# Side-chain choices in a minibinder against a streptococcal Crp family protein

The target is a Crp family regulatory protein from Streptococcus, possibly a single domain of it.

Target sequence: MILKMHLLLDIIEMNPDVYSLLKLCPYEILRKIHVKRFEDGEFELEQGEIYQYMYIIVEGRVNVYSESENGKKYFLCCSQSGDLIGEMEIFQQVPYISYVKGVGDIIALEIDKDTLSSWMALDQNFSSLFIKKICENSYRMCNRMKRNSLYDLRQRLAYYLLEQFGGKKLASLQFNSERLSQEMAVTQRSINRLLKEFKEKQIIDLGHGKIQLLDHQALTSLLD

Starting binder: SELEALLEALRENDDADELVEMIAKYLRKHYGPGKAELSFDEEEDIQDGAELVLRYLRFHAANGTRITAKDFRDFVEDYLAE

Structure prediction before any mutation:
Amino acid sequence: MILKMHLLLDIIEMNPDVYSLLKLCPYEILRKIHVKRFEDGEFELEQGEIYQYMYIIVEGRVNVYSESENGKKYFLCCSQSGDLIGEMEIFQQVPYISYVKGVGDIIALEIDKDTLSSWMALDQNFSSLFIKKICENSYRMCNRMKRNSLYDLRQRLAYYLLEQFGGKKLASLQFNSERLSQEMAVTQRSINRLLKEFKEKQIIDLGHGKIQLLDHQALTSLLD
Amino acid sequence: SELEALLEALRENDDADELVEMIAKYLRKHYGPGKAELSFDEEEDIQDGAELVLRYLRFHAANGTRITAKDFRDFVEDYLAE
Repeated sequence: MILKMHLLLDIIEMNPDVYSLLKLCPYEILRKIHVKRFEDGEFELEQGEIYQYMYIIVEGRVNVYSESENGKKYFLCCSQSGDLIGEMEIFQQVPYISYVKGVGDIIALEIDKDTLSSWMALDQNFSSLFIKKICENSYRMCNRMKRNSLYDLRQRLAYYLLEQFGGKKLASLQFNSERLSQEMAVTQRSINRLLKEFKEKQIIDLGHGKIQLLDHQALTSLLD
Repeated sequence: SELEALLEALRENDDADELVEMIAKYLRKHYGPGKAELSFDEEEDIQDGAELVLRYLRFHAANGTRITAKDFRDFVEDYLAE
């Protein structure tokens, strides 16, 4: 009785982004992929360490961030179903550039380097999607680096808010000062000061952990 | 081979019960305990294996791919090893 194969087929059938990656996976490779379950706090990969596995997230959220020596965090991304962990480091066997931490329970597919190399060679569907994911990540990181170099903090906050509101004239979003300061790599004091400035200029309103957009045009004008 | 003939025959049929029976018959012949009458548990293991094989074959059919005879044997042998 193969409980692993039933579980893997269930995962593939119920998770479209995972299905897209695995749909043409040869059995020779599929039999070497391991389903791993992690309880809250158990999925953790250390900045500066070298790991032998890549992961494909099936369920759950994974935060990726850098941490300074004095504990200041810079948030890089939040990974979800179908996203890869360790794809940048595994082929070169270099230390992780970021701290990786699961939020709540995580289900992931664990794939060692040799299996990944073989899969890339045998399955053009997977190879094409893998390259596409890497290119998408690289493009996003290059754009982020450009913004961090060319925009000041006020402009970066305006850009972030525009991105979150998605072009809607009347929108609100939940926010947490600590999380937002990690997104911007600045102090909470700096973020709160700018949010207060935007409120005073009637660009946004603030209340009960929410930011409400009041003037989309004014926000957009900051990026000039 | 007999397996290749089975795989071709499975492609021509959409009836899940008939497909499971075709696979179960093959599994009894080639992977069964080699006796004329099987216990309830032995029949259940064959039936469960045939259903799992059918599920995997349908995964390939949905993607326009075909399982090879080698992949079929490896899949079945992994099932029996557990």

All structures and outcomes here are computed predictions, not measurements, and real binding may differ.

## The binder's contact helices

Once R55T and D74I are introduced, the starting design becomes a far weaker predicted binder. Binder R55, on helix 3, forms salt bridges with target D10 and E13, hydrogen-bonds to target H6 and lies against target L9. Binder D74, on helix 4, pairs with target R31 and touches target Y27. The variant cannot be placed reliably on the target. Losing both charges is a plausible cause, but their shares cannot be separated. The start remains the running best.

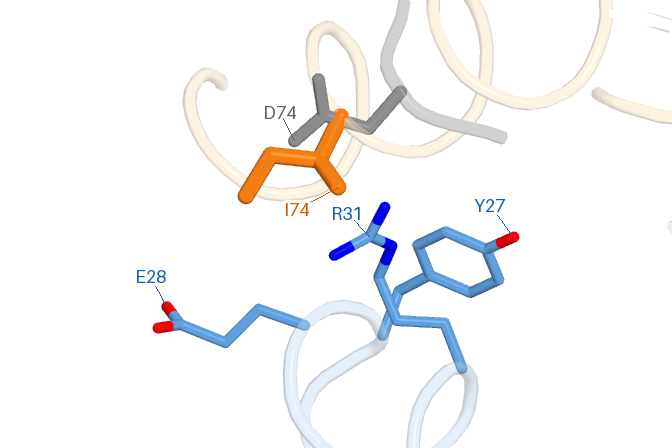
D74I near target Y27, E28 and R31, with the old side chain gray, the new one orange and target residues blue. Each close-up shows one of several predicted models, with close polar atoms joined by dashes; the text counts only contacts that most of the models share.

L52V, when placed in the running best, leaves predicted binding about where it was. The shorter valine still reaches target H6, which may explain the tolerance, although binder T65 loses touch with target L24. Leucine stays.

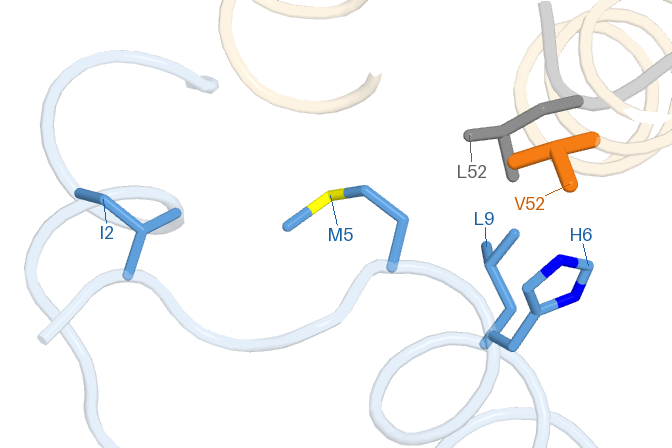
L52V beside target I2, M5, H6 and L9.

If D71F were made, binding would be expected to suffer. Binder D71 rests against target Y27. A phenylalanine could in principle stack on that ring, but the variant has no dependable binding pose, so contacts cannot explain the decline. Aspartate stays.

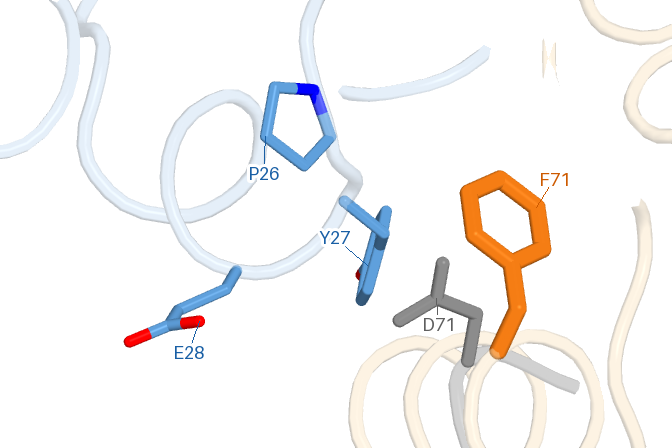
D71F laid onto the earlier design's pose, near target P26, Y27 and E28.

F59W is predicted to leave complex formation essentially unaffected. Binder F59 sits against target I12, Y19 and K23. Tryptophan gives up target Y19, adds target L9, L22 and L30, and hydrogen-bonds to the target K23 backbone, while binder T65 leaves target L24. The wider reach brings no net advantage and is not kept.

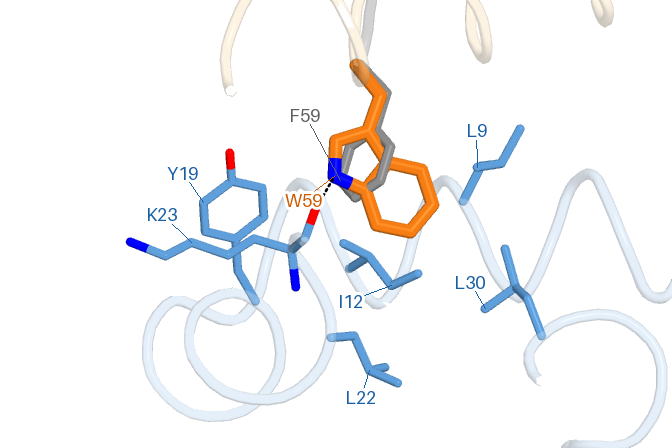
F59W among target L9, I12, Y19, L22, K23 and L30.

## Around target Y27 and the preceding loop

Once Y56L and H60Y are introduced, the design becomes a far tighter predicted binder. Binder Y56 touches target Y27 and L30, whereas leucine meets target M5, L9 and Y27. Binder H60 has no consistent partner, but tyrosine lies against target C25 and Y27 and hydrogen-bonds to the backbone of both. Its longer reach probably anchors helix 3, and the smaller leucine one turn away may give it room. Both substitutions enter the running best.

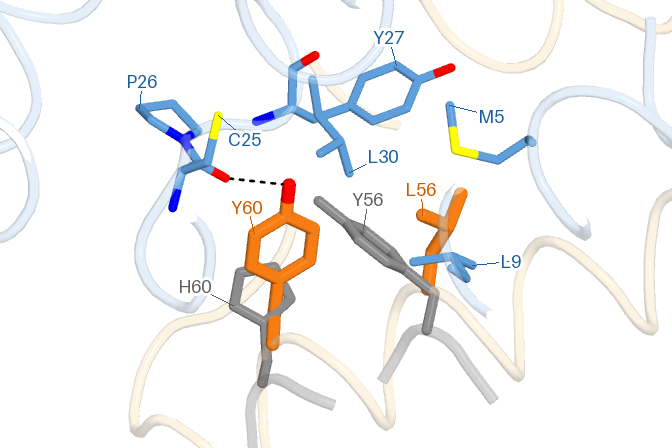
Y56L and H60Y with target M5, L9, C25, P26, Y27 and L30.

F75I and D78Y, when placed in the running best, leave modelled binding much as it was. Isoleucine preserves the contact of binder position 75 with target Y27. Binder Y78 leans on target R31, replacing a salt bridge to that residue and a hydrogen bond to target Y27. Those polar links seem dispensable in this combination, but neither substitution is kept.

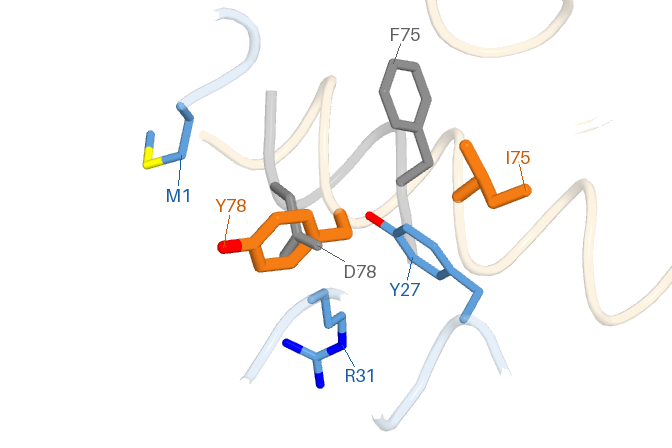
D78Y and F75I near target M1, Y27 and R31.

If D74N were made, binding would be expected to stay about level. In this running best, binder D74 touches target Y27 and R31 without a salt bridge. The similarly sized asparagine retains the latter contact, suggesting that the charge matters little here. Aspartate stays.

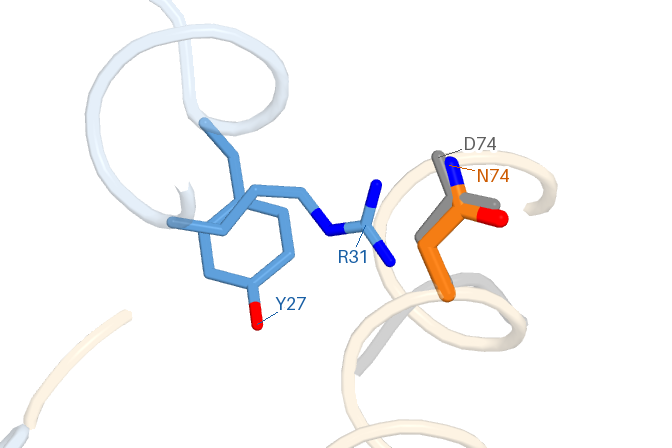
D74N beside target Y27 and R31.

Y60V is predicted to strongly disfavor complex formation. Valine, short and without a hydroxyl, loses the tyrosine's packing and backbone hydrogen bonds at target C25 and Y27. Binder L56 also parts from target M5 and L9. This single substitution supports an anchoring role for binder Y60, which is retained.

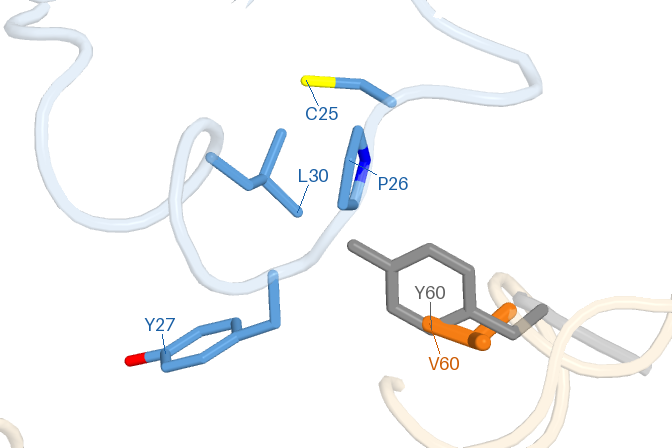
Y60V near target C25, P26, Y27 and L30.

Once Y60F and N63Y are introduced, the design becomes a weaker predicted binder. Binder F60 lays its ring against target P26 and Y27 but cannot make the tyrosine's hydrogen bonds. Binder Y63 touches target Y19, K23 and L24, without the asparagine's hydrogen bonds to target Y19 and the target K23 backbone. Packing apparently fails to replace these bonds, though either substitution could be responsible. Both are dropped.

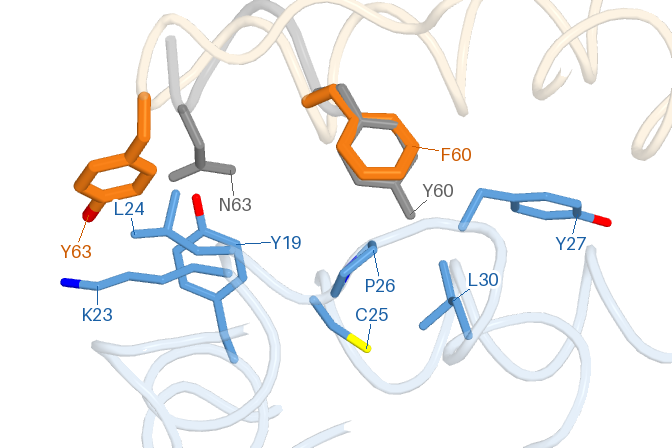
Y60F and N63Y with target Y19, K23 through Y27, and L30.

L56Y and F59H, when placed in the running best, shift predicted binding sharply for the worse. Binder Y56 keeps target Y27 but loses target M5 and L9, and the more polar binder H59 also loses target L9. Binder Y60 no longer hydrogen-bonds to the target Y27 backbone, so the pair may both thin the hydrophobic packing and disturb that anchor. Neither is kept.

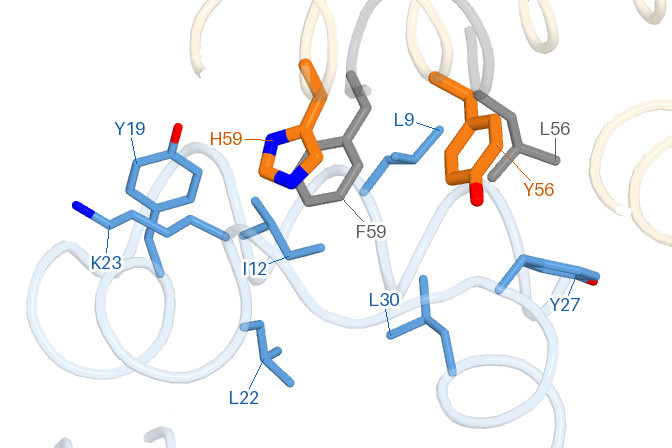
F59H and L56Y among target L9, I12, Y19, L22, K23, Y27 and L30.

## The target's N-terminal region and the binder's supporting positions

If D48I were made, binding would be expected to improve. Binder D48 only grazes target I2, and isoleucine only grazes target H6. Nearby, binder L52 trades target I2 for target L9, and binder F75 takes over target M5 from binder L56. Direct contact explains little, so the benefit may come from how helix 3 settles. D48I joins the running best.

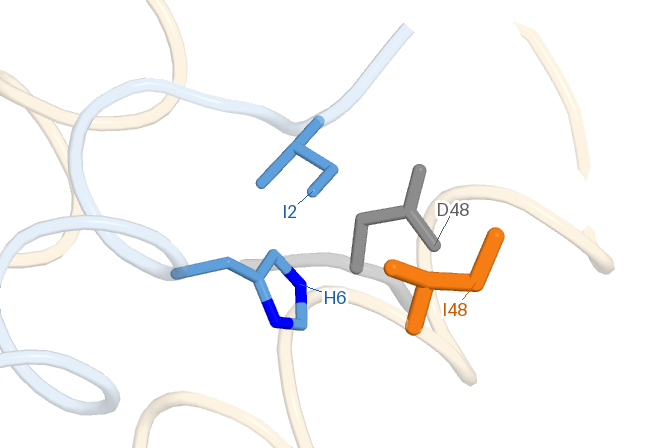
D48I near target I2 and H6.

Together, L19S and F75I are predicted to heavily disfavor complex formation. Binder L19, on helix 2, has no regular target contact, while binder F75 touches target M5 and Y27. No trustworthy pose emerges for the variant. Shrinking two hydrophobic side chains at once might loosen the binder's fold, but this is conjecture. The pair is dropped.

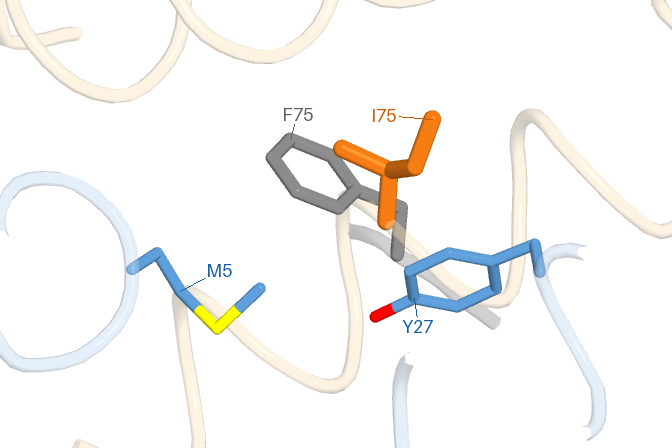
F75I laid onto the earlier design's pose, near target M5 and Y27.

Once E51R and L56Y are introduced, the design becomes a far weaker predicted binder. Neither residue at binder position 51 steadily engages the target. Binder Y56 touches target Y27 as leucine does, but binder Y60 loses both its packing and its hydrogen bond there. Crowding by the added ring is a reasonable inference, although the charge reversal may contribute. Neither is kept.

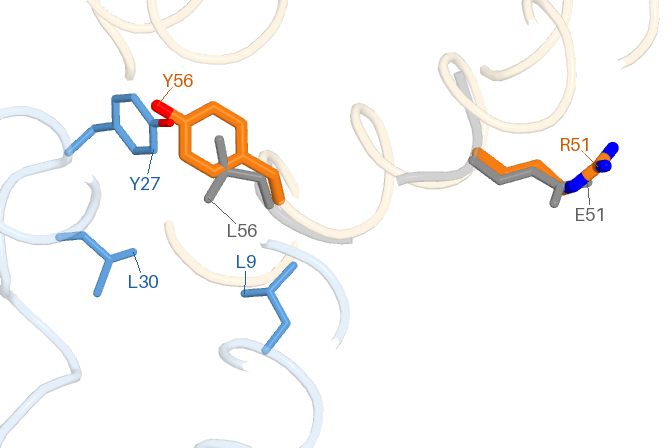
L56Y and E51R with target L9, Y27 and L30.

L52P, when placed in the running best, shifts modelled binding very unfavorably. Binder L52 meets target M5, H6 and L9, whereas proline meets target L3 and H6. Binder E82 also loses a hydrogen bond to the target M5 backbone. Since valine is tolerated in the starting design, the likelier cause is distortion of helix 3 by proline, which lacks a backbone amide hydrogen. Leucine stays.

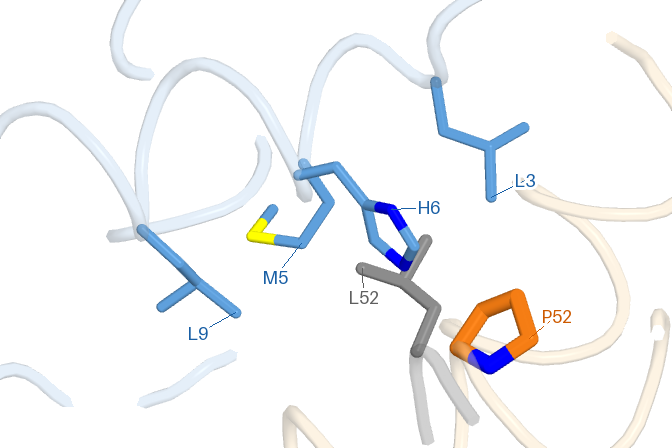
L52P beside target L3, M5, H6 and L9.

If L19S were made alone, predicted binding would be largely untouched. Like leucine, serine makes no lasting target contact. Its earlier poor showing with F75I therefore cannot be assigned to L19S alone. It is not carried forward.

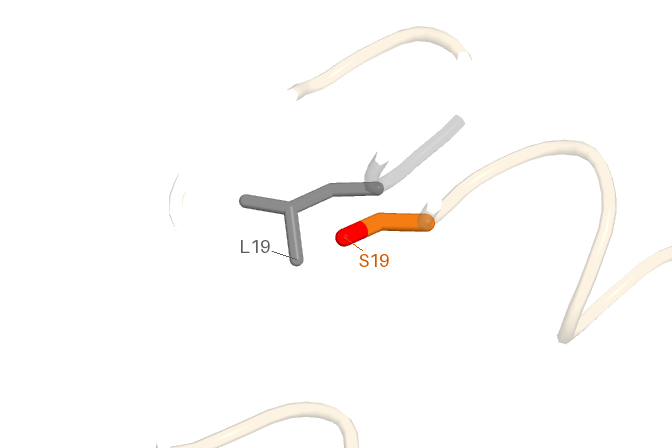
L19S, with no target residue close enough to be drawn.

F59H with F75I is predicted to leave complex formation roughly unaffected. Binder H59 exchanges target I12, Y19 and K23 for target L9. Binder I75 keeps target Y27 but loses target M5. Binder L56 picks up target M5 and L9, perhaps compensating. The effect of F75I appears to depend on what accompanies it, and neither substitution is kept.

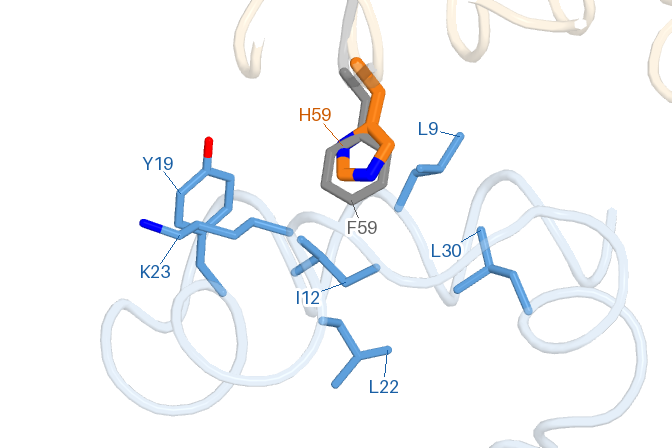
F59H among target L9, I12, Y19, L22, K23 and L30.

## The interface as a whole

The best design overall carries D48I, Y56L and H60Y, and is predicted to bind far better than the start.

Final binder: SELEALLEALRENDDADELVEMIAKYLRKHYGPGKAELSFDEEEDIQIGAELVLRLLRFYAANGTRITAKDFRDFVEDYLAE

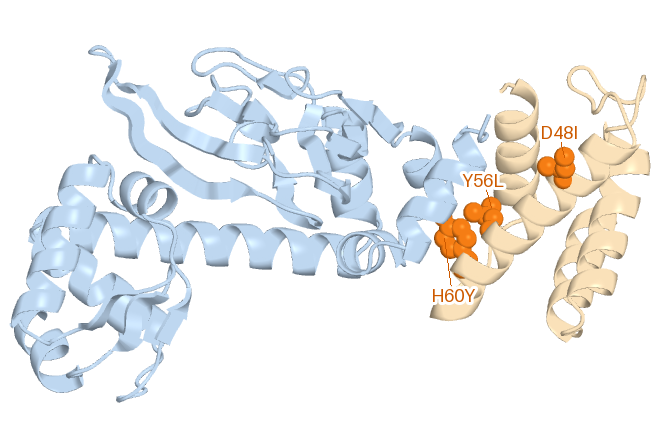
The final complex, with the target pale blue, the binder pale orange and side chains that differ from the start as orange spheres.

The predictions favor an interface carried by binder helix 3. The clearest preference is tyrosine at binder position 60, hydrogen-bonded to the backbone of target C25 and Y27, with a compact leucine beside it at 56. Isoleucine is favored over aspartate at binder position 48, despite little direct contact. Binder R55, pairing with target D10 and E13, and binder N63, hydrogen-bonding to target Y19, look worth preserving, although neither is changed in isolation.

There is more latitude elsewhere in the binder. Position 52 accepts leucine or valine against target H6, and position 59 accepts phenylalanine or tryptophan near target I12 and K23. Helix 4 covers target Y27 and R31 and tolerates the loss of an acid at binder position 74 or, alongside F75I, at 78.

The predictions argue against proline at binder position 52, valine at 60, phenylalanine at 71 and, probably, a second tyrosine at 56 next to Y60. They also disfavor combining L19S with F75I, even though each is tolerated in another setting.